# Antibody mutations at an HTH LytTR-type domain-containing protein

A methionine flanked by arginine and isoleucine marks a site, formed mostly of strands, on an HTH LytTR-type domain-containing protein from Bacteroidota. The binder is an antibody Fv. All structures and binding effects described here come from computational prediction, not laboratory measurement.

Target: MTTDLALEYIRGRACELCYGKEYTIRFRHFVLQPHESRMIDGHNQFFILVEPYCLIRVESATAIFDLSEDKANELEYEHRGTIVLLNQSVFLNHARFIQVIPKICTPCP

Starting design: VH: EVKLVESGGGLVKPGGSLKLSCTASGITLSKYYMSWVRQIPEKRLEWVASISRDGYAYYPDSVKGRFTISRDNVRNILYLQMSSLRSEDTALYYCARDMTLDYWGQGTLVTVSS VL: DIVMTQAAFSNPVTLGTSASISCRSTKSLMDSDGDSYLYWYLQKPGQSPQLLIYQASNRFSGVPDRFSSSGSGTDFTLRISRVEAEDVGVYYCAQQYRLPLTFGGGTKLEIK

Modelled complex:
């Protein structure tokens, strides 16, 4: 998902999740060594994968993103709960997200 | 209330096999990563396996190839199949919720001895 | 693998006073945005471990506010203000920065 599309998606999604306009966004950038697995705590918030690199697998309680098999069947960008990043390559790699953190649950008007 | 209960521990000879079970209530296991952690008697904790919601498994090198984590979503049971057991695998084995390990069972003892 | 190091015993403390427990890692647990992936667990006598602190500074649900944690990168401290008898047990730090997940050796809290 491109960054601009992700920002538009977040505004609508925040309303659906009862975040209203009481949320914070953070741009996150993870650097992964070859074959490194990293963990991210996505409980009570969500992460949107943006500008994805090849050979990055992202798995969470709610979704999977994996391009390594040349099949686009697992192209989910929104991740919640425990998130595991895996660099499937032999090179240094990257994963970029927009993190969305609620402050208070408020209904949309 | 979340409740995790392990079973299947016992005495096994080196090279033997054993299958541990973790029965869950108060949660639906298929919604979470689930983990096994062992405690070497009077000493340290060691993570031994985790399984994702979709069945992807993670292991440390110490047990990779010998242990298999799995789950039965219908019966709400987590499993740990242990093979090629060694004396250093002697420990109290806990199941724990998620990879954050936020809820733990009471443990089941595995003793590997000649 | 990231090695987590703790002293086996804390200095004994008087009830109602403060205690501090240290933990060190062989690699920085801080990501590029300043979050540290350090967790604290308490194992009370005869019980299984329970989560106290996640991501270095956040108290888990139901944990009293007299528990706090500070530090960053490689050096972390759990502080217990106004120690109570129920705080007796072994405190473990753990890293969840990368796999394999690893724990410290535990620090036993003793009361005078």
């Amino acid at each position: 998902m491109t960054t601009d599309l992700a920002l538009e998606y977040i505004r609508g999604r925040a309303c659906e999740l009862c975040y209203g306009k009481e949320y914070t966004i953070r741009f996150r950038h993870f650097v992964l060594q070859p074959h490194e697995s990293r963990m991210i705590d996505g409980h009570n918030q969500f992460f949107i994968l943006v500008e994805p690199y090849c050979l990055i697998r992202v798995e969470s309680a709610t979704a999977i993103f994996d391009l390594s098999e040349d099949k686009a069947n697992e192209l989910e960008y929104e991740h919640r709960g425990t998130i595991v990043l895996l660099n499937q390559s032999v090179f240094l790699n990257h994963a970029r997200f927009i993190q969305v953190i609620p402050k208070i649950c408020t209904p949309c008007p | 209330e979340v409740k995790l209960v392990e079973s299947g521990g016992g005495l096994v000879k080196p090279g033997g096999s054993l299958k541990l079970s973790c029965t869950a209530s108060g949660i639906t296991l298929s919604k979470y990563y689930m983990s096994w952690v062992r405690q070497i008697p009077e000493k340290r904790l060691e993570w031994v396996a985790s399984i994702s919601r979709d069945g992807y498994a993670y292991y440390p090198d110490s047990v990779k190839g010998r242990f298999t984590i799995s789950r039965d979503n219908v019966r709400n049971i987590l499993y740990l199949q242990m093979s090629s057991l060694r004396s250093e695998d002697t420990a109290l084995y806990y199941c724990a919720r998620d990879m954050t390990l936020d809820y733990w069972g009471q443990g089941t003892l595995v003793t590997v001895s000649s | 693998d990231i090695v987590m190091t703790q002293a086996a015993f804390s200095n004994p403390v008087t009830l109602g006073t403060s205690a501090s427990i240290s933990c060190r890692s062989t690699k920085s647990l801080m990501d590029s945005d300043g979050d540290s992936y350090l967790y604290w667990y308490l194992q009370k006598p005869g019980q299984s471990p329970q989560l106290l602190i996640y991501q270095a500074s956040n108290r888990f649900s139901g944990v009293p506010d007299r528990f706090s944690s500070s530090g960053s990168g490689t050096d972390f401290t759990l502080r217990i203000s106004r120690v109570e008898a129920e705080d007796v047990g072994v405190y473990y730090c753990a890293q969840q920065y990368r796999l394999p997940l690893t724990f410290g050796g535990g620090t036993k809290l003793e009361i005078k």

Binder residues are marked HC (heavy chain) or LC (light chain) and numbered sequentially along each chain; unmarked residues are the target's. Each candidate is compared with the working design, the best so far.

## Proline in place of LC Arg98, tyrosine in place of LC Leu101

The predicted effect of these CDR-L3 mutations on binding is strongly detrimental. LC Arg98 grazes Glu36 and Ser37, and LC Leu101 rests against Met39. Proline may constrain the loop or tyrosine crowd the methionine, but the candidate cannot be placed reliably and is dropped.

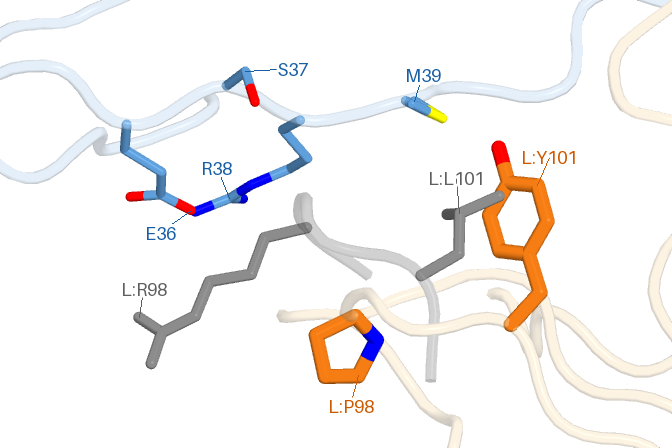
Proline in place of LC Arg98 and tyrosine in place of LC Leu101, with old side chains gray, new ones orange and target residues Glu36 to Met39 blue. In every panel, a dashed line is a polar contact in that particular model; the discussion ignores those that don't recur across predictions.

## Leucine in place of HC Met99

This CDR-H3 mutation renders the modelled binder far less sticky toward the target. HC Met99 lies against Met39 and Thr82, and leucine yields no dependable complex. The fit probably relies on methionine's flexible, unbranched chain, which is retained.

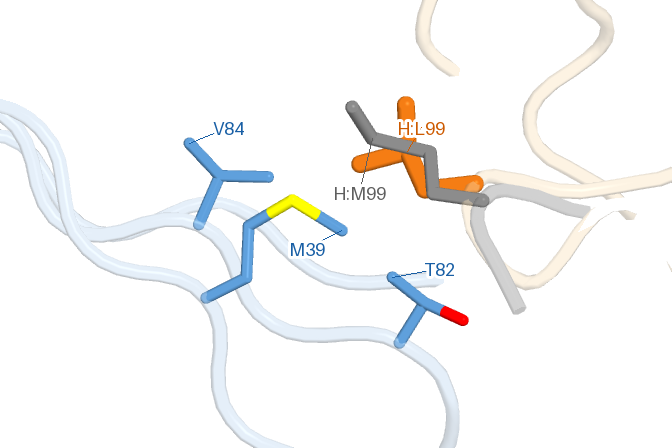
Leucine in place of HC Met99, with Met39, Thr82 and Val84.

## Phenylalanine in place of HC Tyr56, alanine in place of HC Asp98

Under this pair, the interface is expected to become much weaker. HC Tyr56 in CDR-H2 touches Arg57, while HC Asp98 in CDR-H3 hydrogen-bonds to His43 and Thr82. Alanine cannot make those bonds, a plausible cause, although the candidate's placement is uncertain and neither mutation is isolated. Both are discarded.

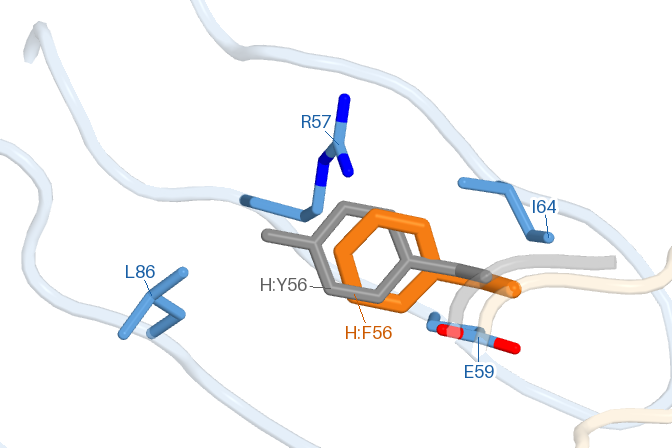
Phenylalanine in place of HC Tyr56, with Arg57, Glu59, Ile64 and Leu86.

## Valine in place of HC Met99, tryptophan in place of LC Asp33

The computed effect on binding is detrimental. Valine puts a short, branched chain where methionine reaches Met39 and Thr82, and tryptophan removes a CDR-L1 salt bridge to Arg28. Either could account for the result, and no trustworthy arrangement emerges. The working design stands.

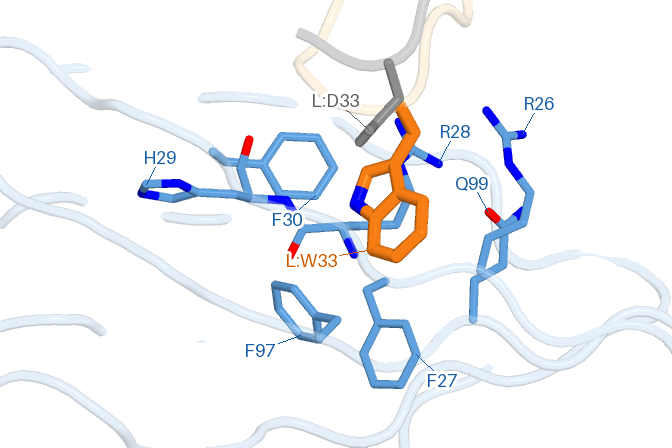
Tryptophan in place of LC Asp33, laid onto the earlier pose, with Arg26, Arg28 and His29.

## Leucine in place of HC Tyr33, histidine in place of LC Asp31

These mutations are predicted to make the binder far less sticky. HC Tyr33 in CDR-H1 bonds to the Glu59 backbone and covers Ser60, Thr82 and Val84, while LC Asp31 pairs with Arg28. The candidate gives up both an aromatic ring and a complementary charge, finds no convincing fit, and is set aside.

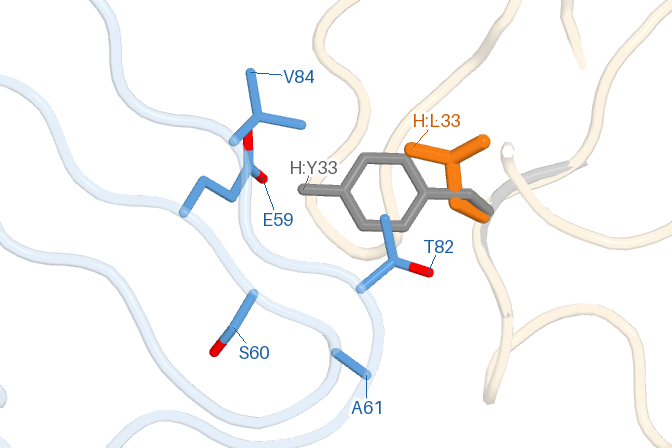
Leucine in place of HC Tyr33, laid onto the earlier pose, with Glu59, Ser60, Thr82 and Val84.

## Glycine in place of HC Asp54

Under this CDR-H2 mutation, the modelled interface becomes stronger. The aspartate touches Ile64 but brings its negative charge close to Glu59. Glycine hardly reaches either, so relief of repulsion is the likely benefit. Nearby, HC Tyr56 gains contact with Glu59 and Ile64 and a hydrogen bond to Asp66. This candidate becomes the working design.

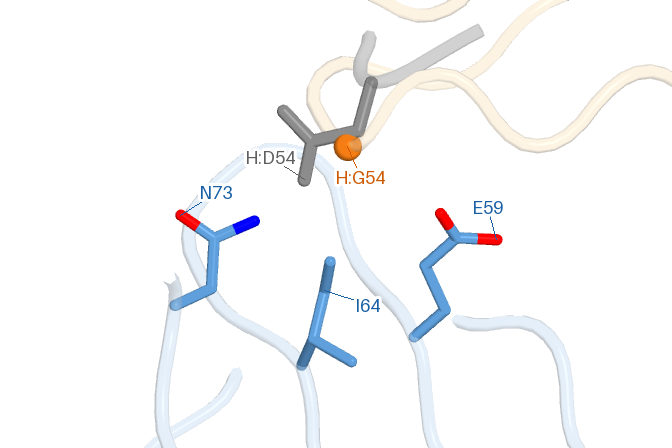
Glycine in place of HC Asp54, with Glu59, Ile64 and Asn73.

## Alanine in place of HC Arg53, serine in place of HC Tyr56

The predicted effect of this CDR-H2 pair is strongly favorable. HC Ala53 gives up arginine's salt bridge with Glu76 but makes a backbone-to-backbone hydrogen bond with Ala61 and still touches Thr62. HC Ser56 trades tyrosine's broad packing and Asp66 bond for hydrogen bonds to Arg57 and Glu59. The loop may seat better this way, though the individual contributions are unknown. Both mutations are carried forward.

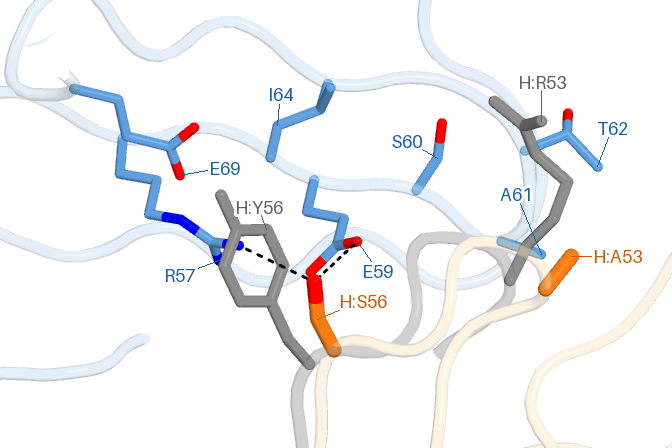
Alanine in place of HC Arg53 and serine in place of HC Tyr56, with Arg57, Glu59, Ala61 and Thr62.

## Arginine in place of HC Ser56, asparagine in place of LC Ser32

This pair leaves the modelled binder about as sticky as before. Arginine replaces serine's hydrogen bonds with a salt bridge to Glu59, but approaches the like-charged Arg57. LC Asn32 turns a glancing contact into a bond with the His29 backbone, while HC Ala53 loses its bond to Ala61. Gains and losses may cancel, and neither mutation is kept.

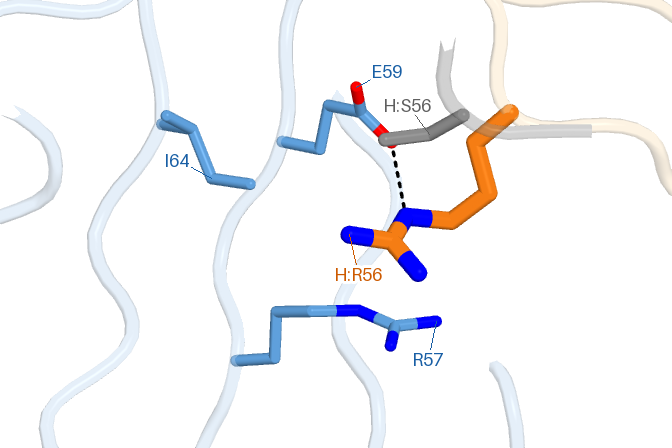
Arginine in place of HC Ser56, with Arg57, Glu59 and Ile64.

## Isoleucine in place of HC Lys31, phenylalanine in place of HC Tyr33

Under these CDR-H1 mutations, the interface is expected to become neither stronger nor weaker. Either residue at HC 31 only brushes Ala61 and Thr62. Phenylalanine loses the bond to the Glu59 backbone but lies against Glu59, Ser60, Ala61, Thr82 and Val84, suggesting that the ring matters more than the hydroxyl. The working design is unchanged.

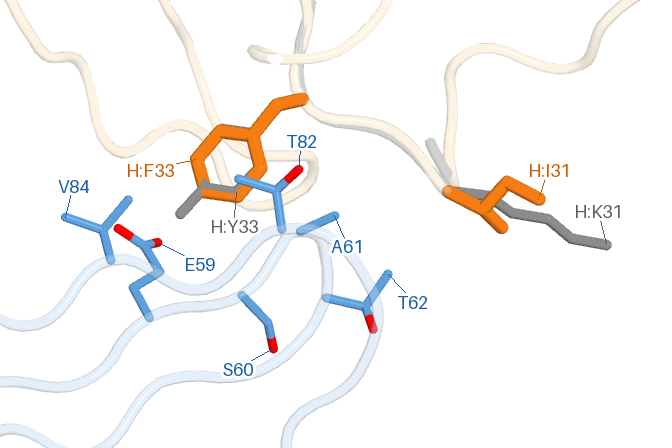
Isoleucine in place of HC Lys31 and phenylalanine in place of HC Tyr33, with Glu59 to Thr62, Thr82 and Val84.

## Asparagine in place of HC Tyr33, phenylalanine in place of LC Leu101

The computed effect on binding is strongly detrimental. Asparagine bonds to the Thr82 backbone but loses the ring's packing, while phenylalanine still touches Met39. CDR-H2 also loses bonds to Ala61 and Arg57. New salt bridges from LC Asp35 to Arg26 and Arg28 apparently do not compensate, and the pair is dropped.

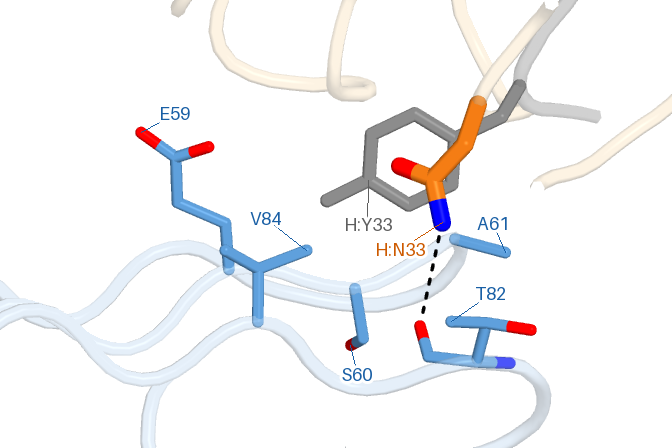
Asparagine in place of HC Tyr33, with Glu59, Ser60, Ala61 and Thr82.

## Arginine in place of HC Tyr58, leucine in place of LC Tyr97

These mutations are predicted to render the binder much less sticky. HC Tyr58 bonds to Arg57 and Glu59 and touches Val84. LC Tyr97 lies against Arg38, with backbone bonds to Arg38 and Met39. Repulsion from Arg57 or lost aromatic packing could contribute, but the candidate's position is unresolved. Both tyrosines stay.

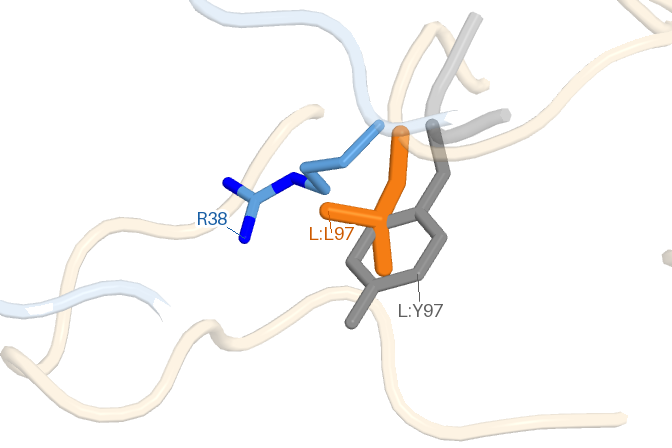
Leucine in place of LC Tyr97, with Arg38.

## Glutamine in place of HC Tyr58, arginine in place of LC Leu101

Under this pair, the modelled interface becomes far weaker. Glutamine bonds to Ser37 instead of Arg57 and Glu59, and arginine brings a charge beside hydrophobic Met39. HC Tyr33 leaves Glu59, Ser60 and Ala61 for Met39, suggesting that the antibody shifts across the site. Neither mutation is adopted.

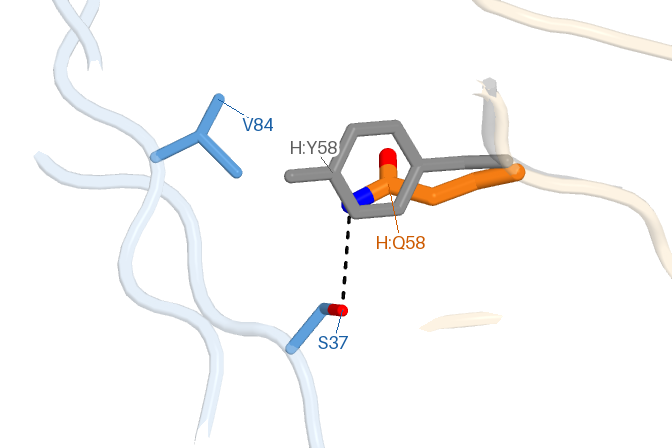
Glutamine in place of HC Tyr58, with the old binder laid onto the new pose, beside Ser37 and Val84.

## Leucine in place of LC Gln96, lysine in place of LC Leu99

The predicted effect of these CDR-L3 mutations is strongly detrimental. Both original residues touch Met39, and LC Leu99 also meets Ser37. Lysine's charge may suit this spot poorly, but without a credible complex the cause remains open. The candidate is discarded.

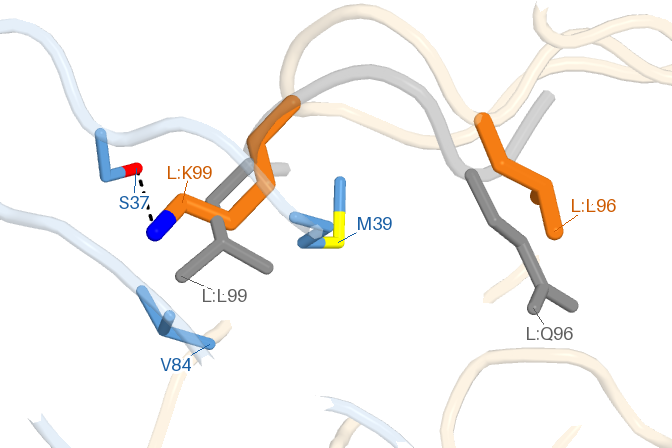
Leucine in place of LC Gln96 and lysine in place of LC Leu99, with Ser37, Met39 and Val84.

## Phenylalanine in place of LC Tyr37

This CDR-L1 mutation makes the binder no more or less sticky in the prediction. Tyrosine rests on Ile40 and Asp41 and bonds to the Asp41 backbone, whereas phenylalanine only skims the strand. The contacts do not explain why that loss is tolerated. Tyrosine is retained.

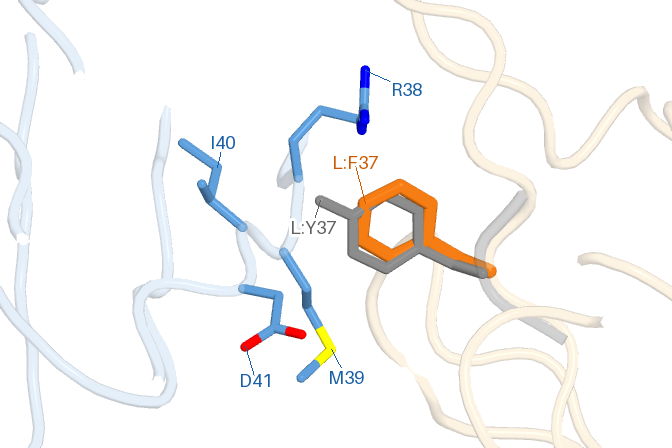
Phenylalanine in place of LC Tyr37, with Arg38 to Asp41.

## Leucine in place of HC Gly54, histidine in place of HC Tyr58

Under this CDR-H2 pair, the interface is expected to become stronger. Where glycine scarcely reaches Ala61, leucine settles against Thr62, Ala63 and Ile64 without restoring a negative charge. Histidine keeps the bond to Glu59 but loses Arg57 and Val84. HC Ser52 releases Glu59, and HC Tyr33 moves its bond from that residue's backbone to its side chain. The added packing may drive the gain, though neither mutation is tested alone. Both are kept.

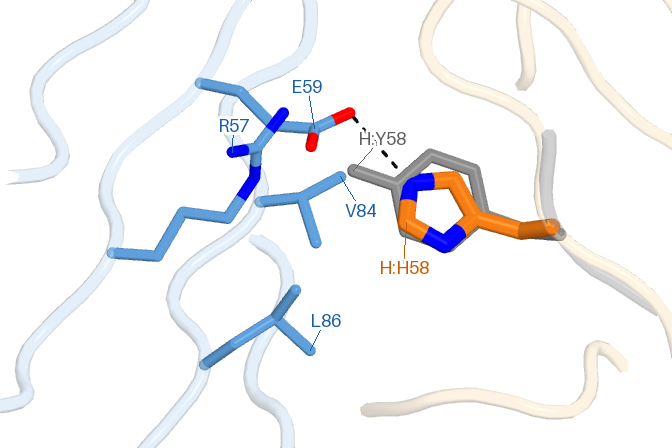
Histidine in place of HC Tyr58, with Arg57, Glu59, Val84 and Leu86.

## What the predictions favor

The best design overall carries HC Ala53, HC Leu54, HC Ser56 and HC His58, all in CDR-H2. Its interface is modelled with confidence, and its predicted binding is far better than at the start.

Final design: VH: EVKLVESGGGLVKPGGSLKLSCTASGITLSKYYMSWVRQIPEKRLEWVASISALGSAHYPDSVKGRFTISRDNVRNILYLQMSSLRSEDTALYYCARDMTLDYWGQGTLVTVSS VL: DIVMTQAAFSNPVTLGTSASISCRSTKSLMDSDGDSYLYWYLQKPGQSPQLLIYQASNRFSGVPDRFSSSGSGTDFTLRISRVEAEDVGVYYCAQQYRLPLTFGGGTKLEIK

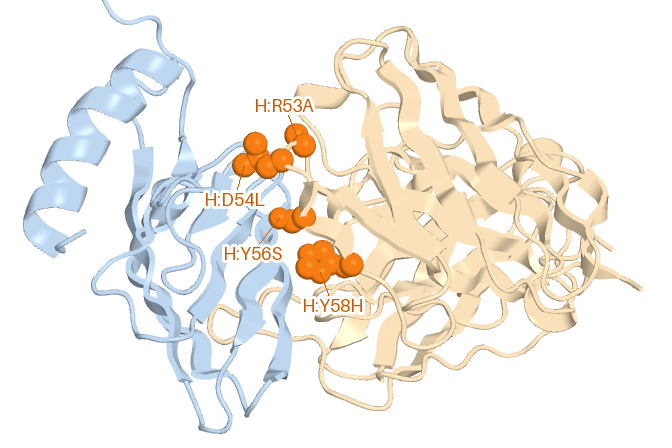
The final complex, with the target pale blue, the binder pale orange and side chains that differ from the start as orange spheres.

Around Met39, the predictions favor keeping HC Met99, LC Gln96, LC Leu99 and LC Leu101, with LC Tyr97 against Arg38. They also favor an aromatic ring at HC 33 over Ser60 and Thr82, HC Asp98 facing His43 and Thr82, and LC Asp31 and LC Asp33 facing Arg28. Apart from HC Met99, support for these positions comes from contacts and paired mutations.

Along Arg57 to Ile64, the favored combination is alanine at HC 53, an uncharged residue such as leucine at HC 54, and hydrogen-bonding side chains at HC 56 and HC 58. The predictions argue against an acid at HC 54 beside Glu59 and branched replacements for HC Met99 and, less directly, against losing the ring at HC 33 or adding bulk or positive charge beside Met39.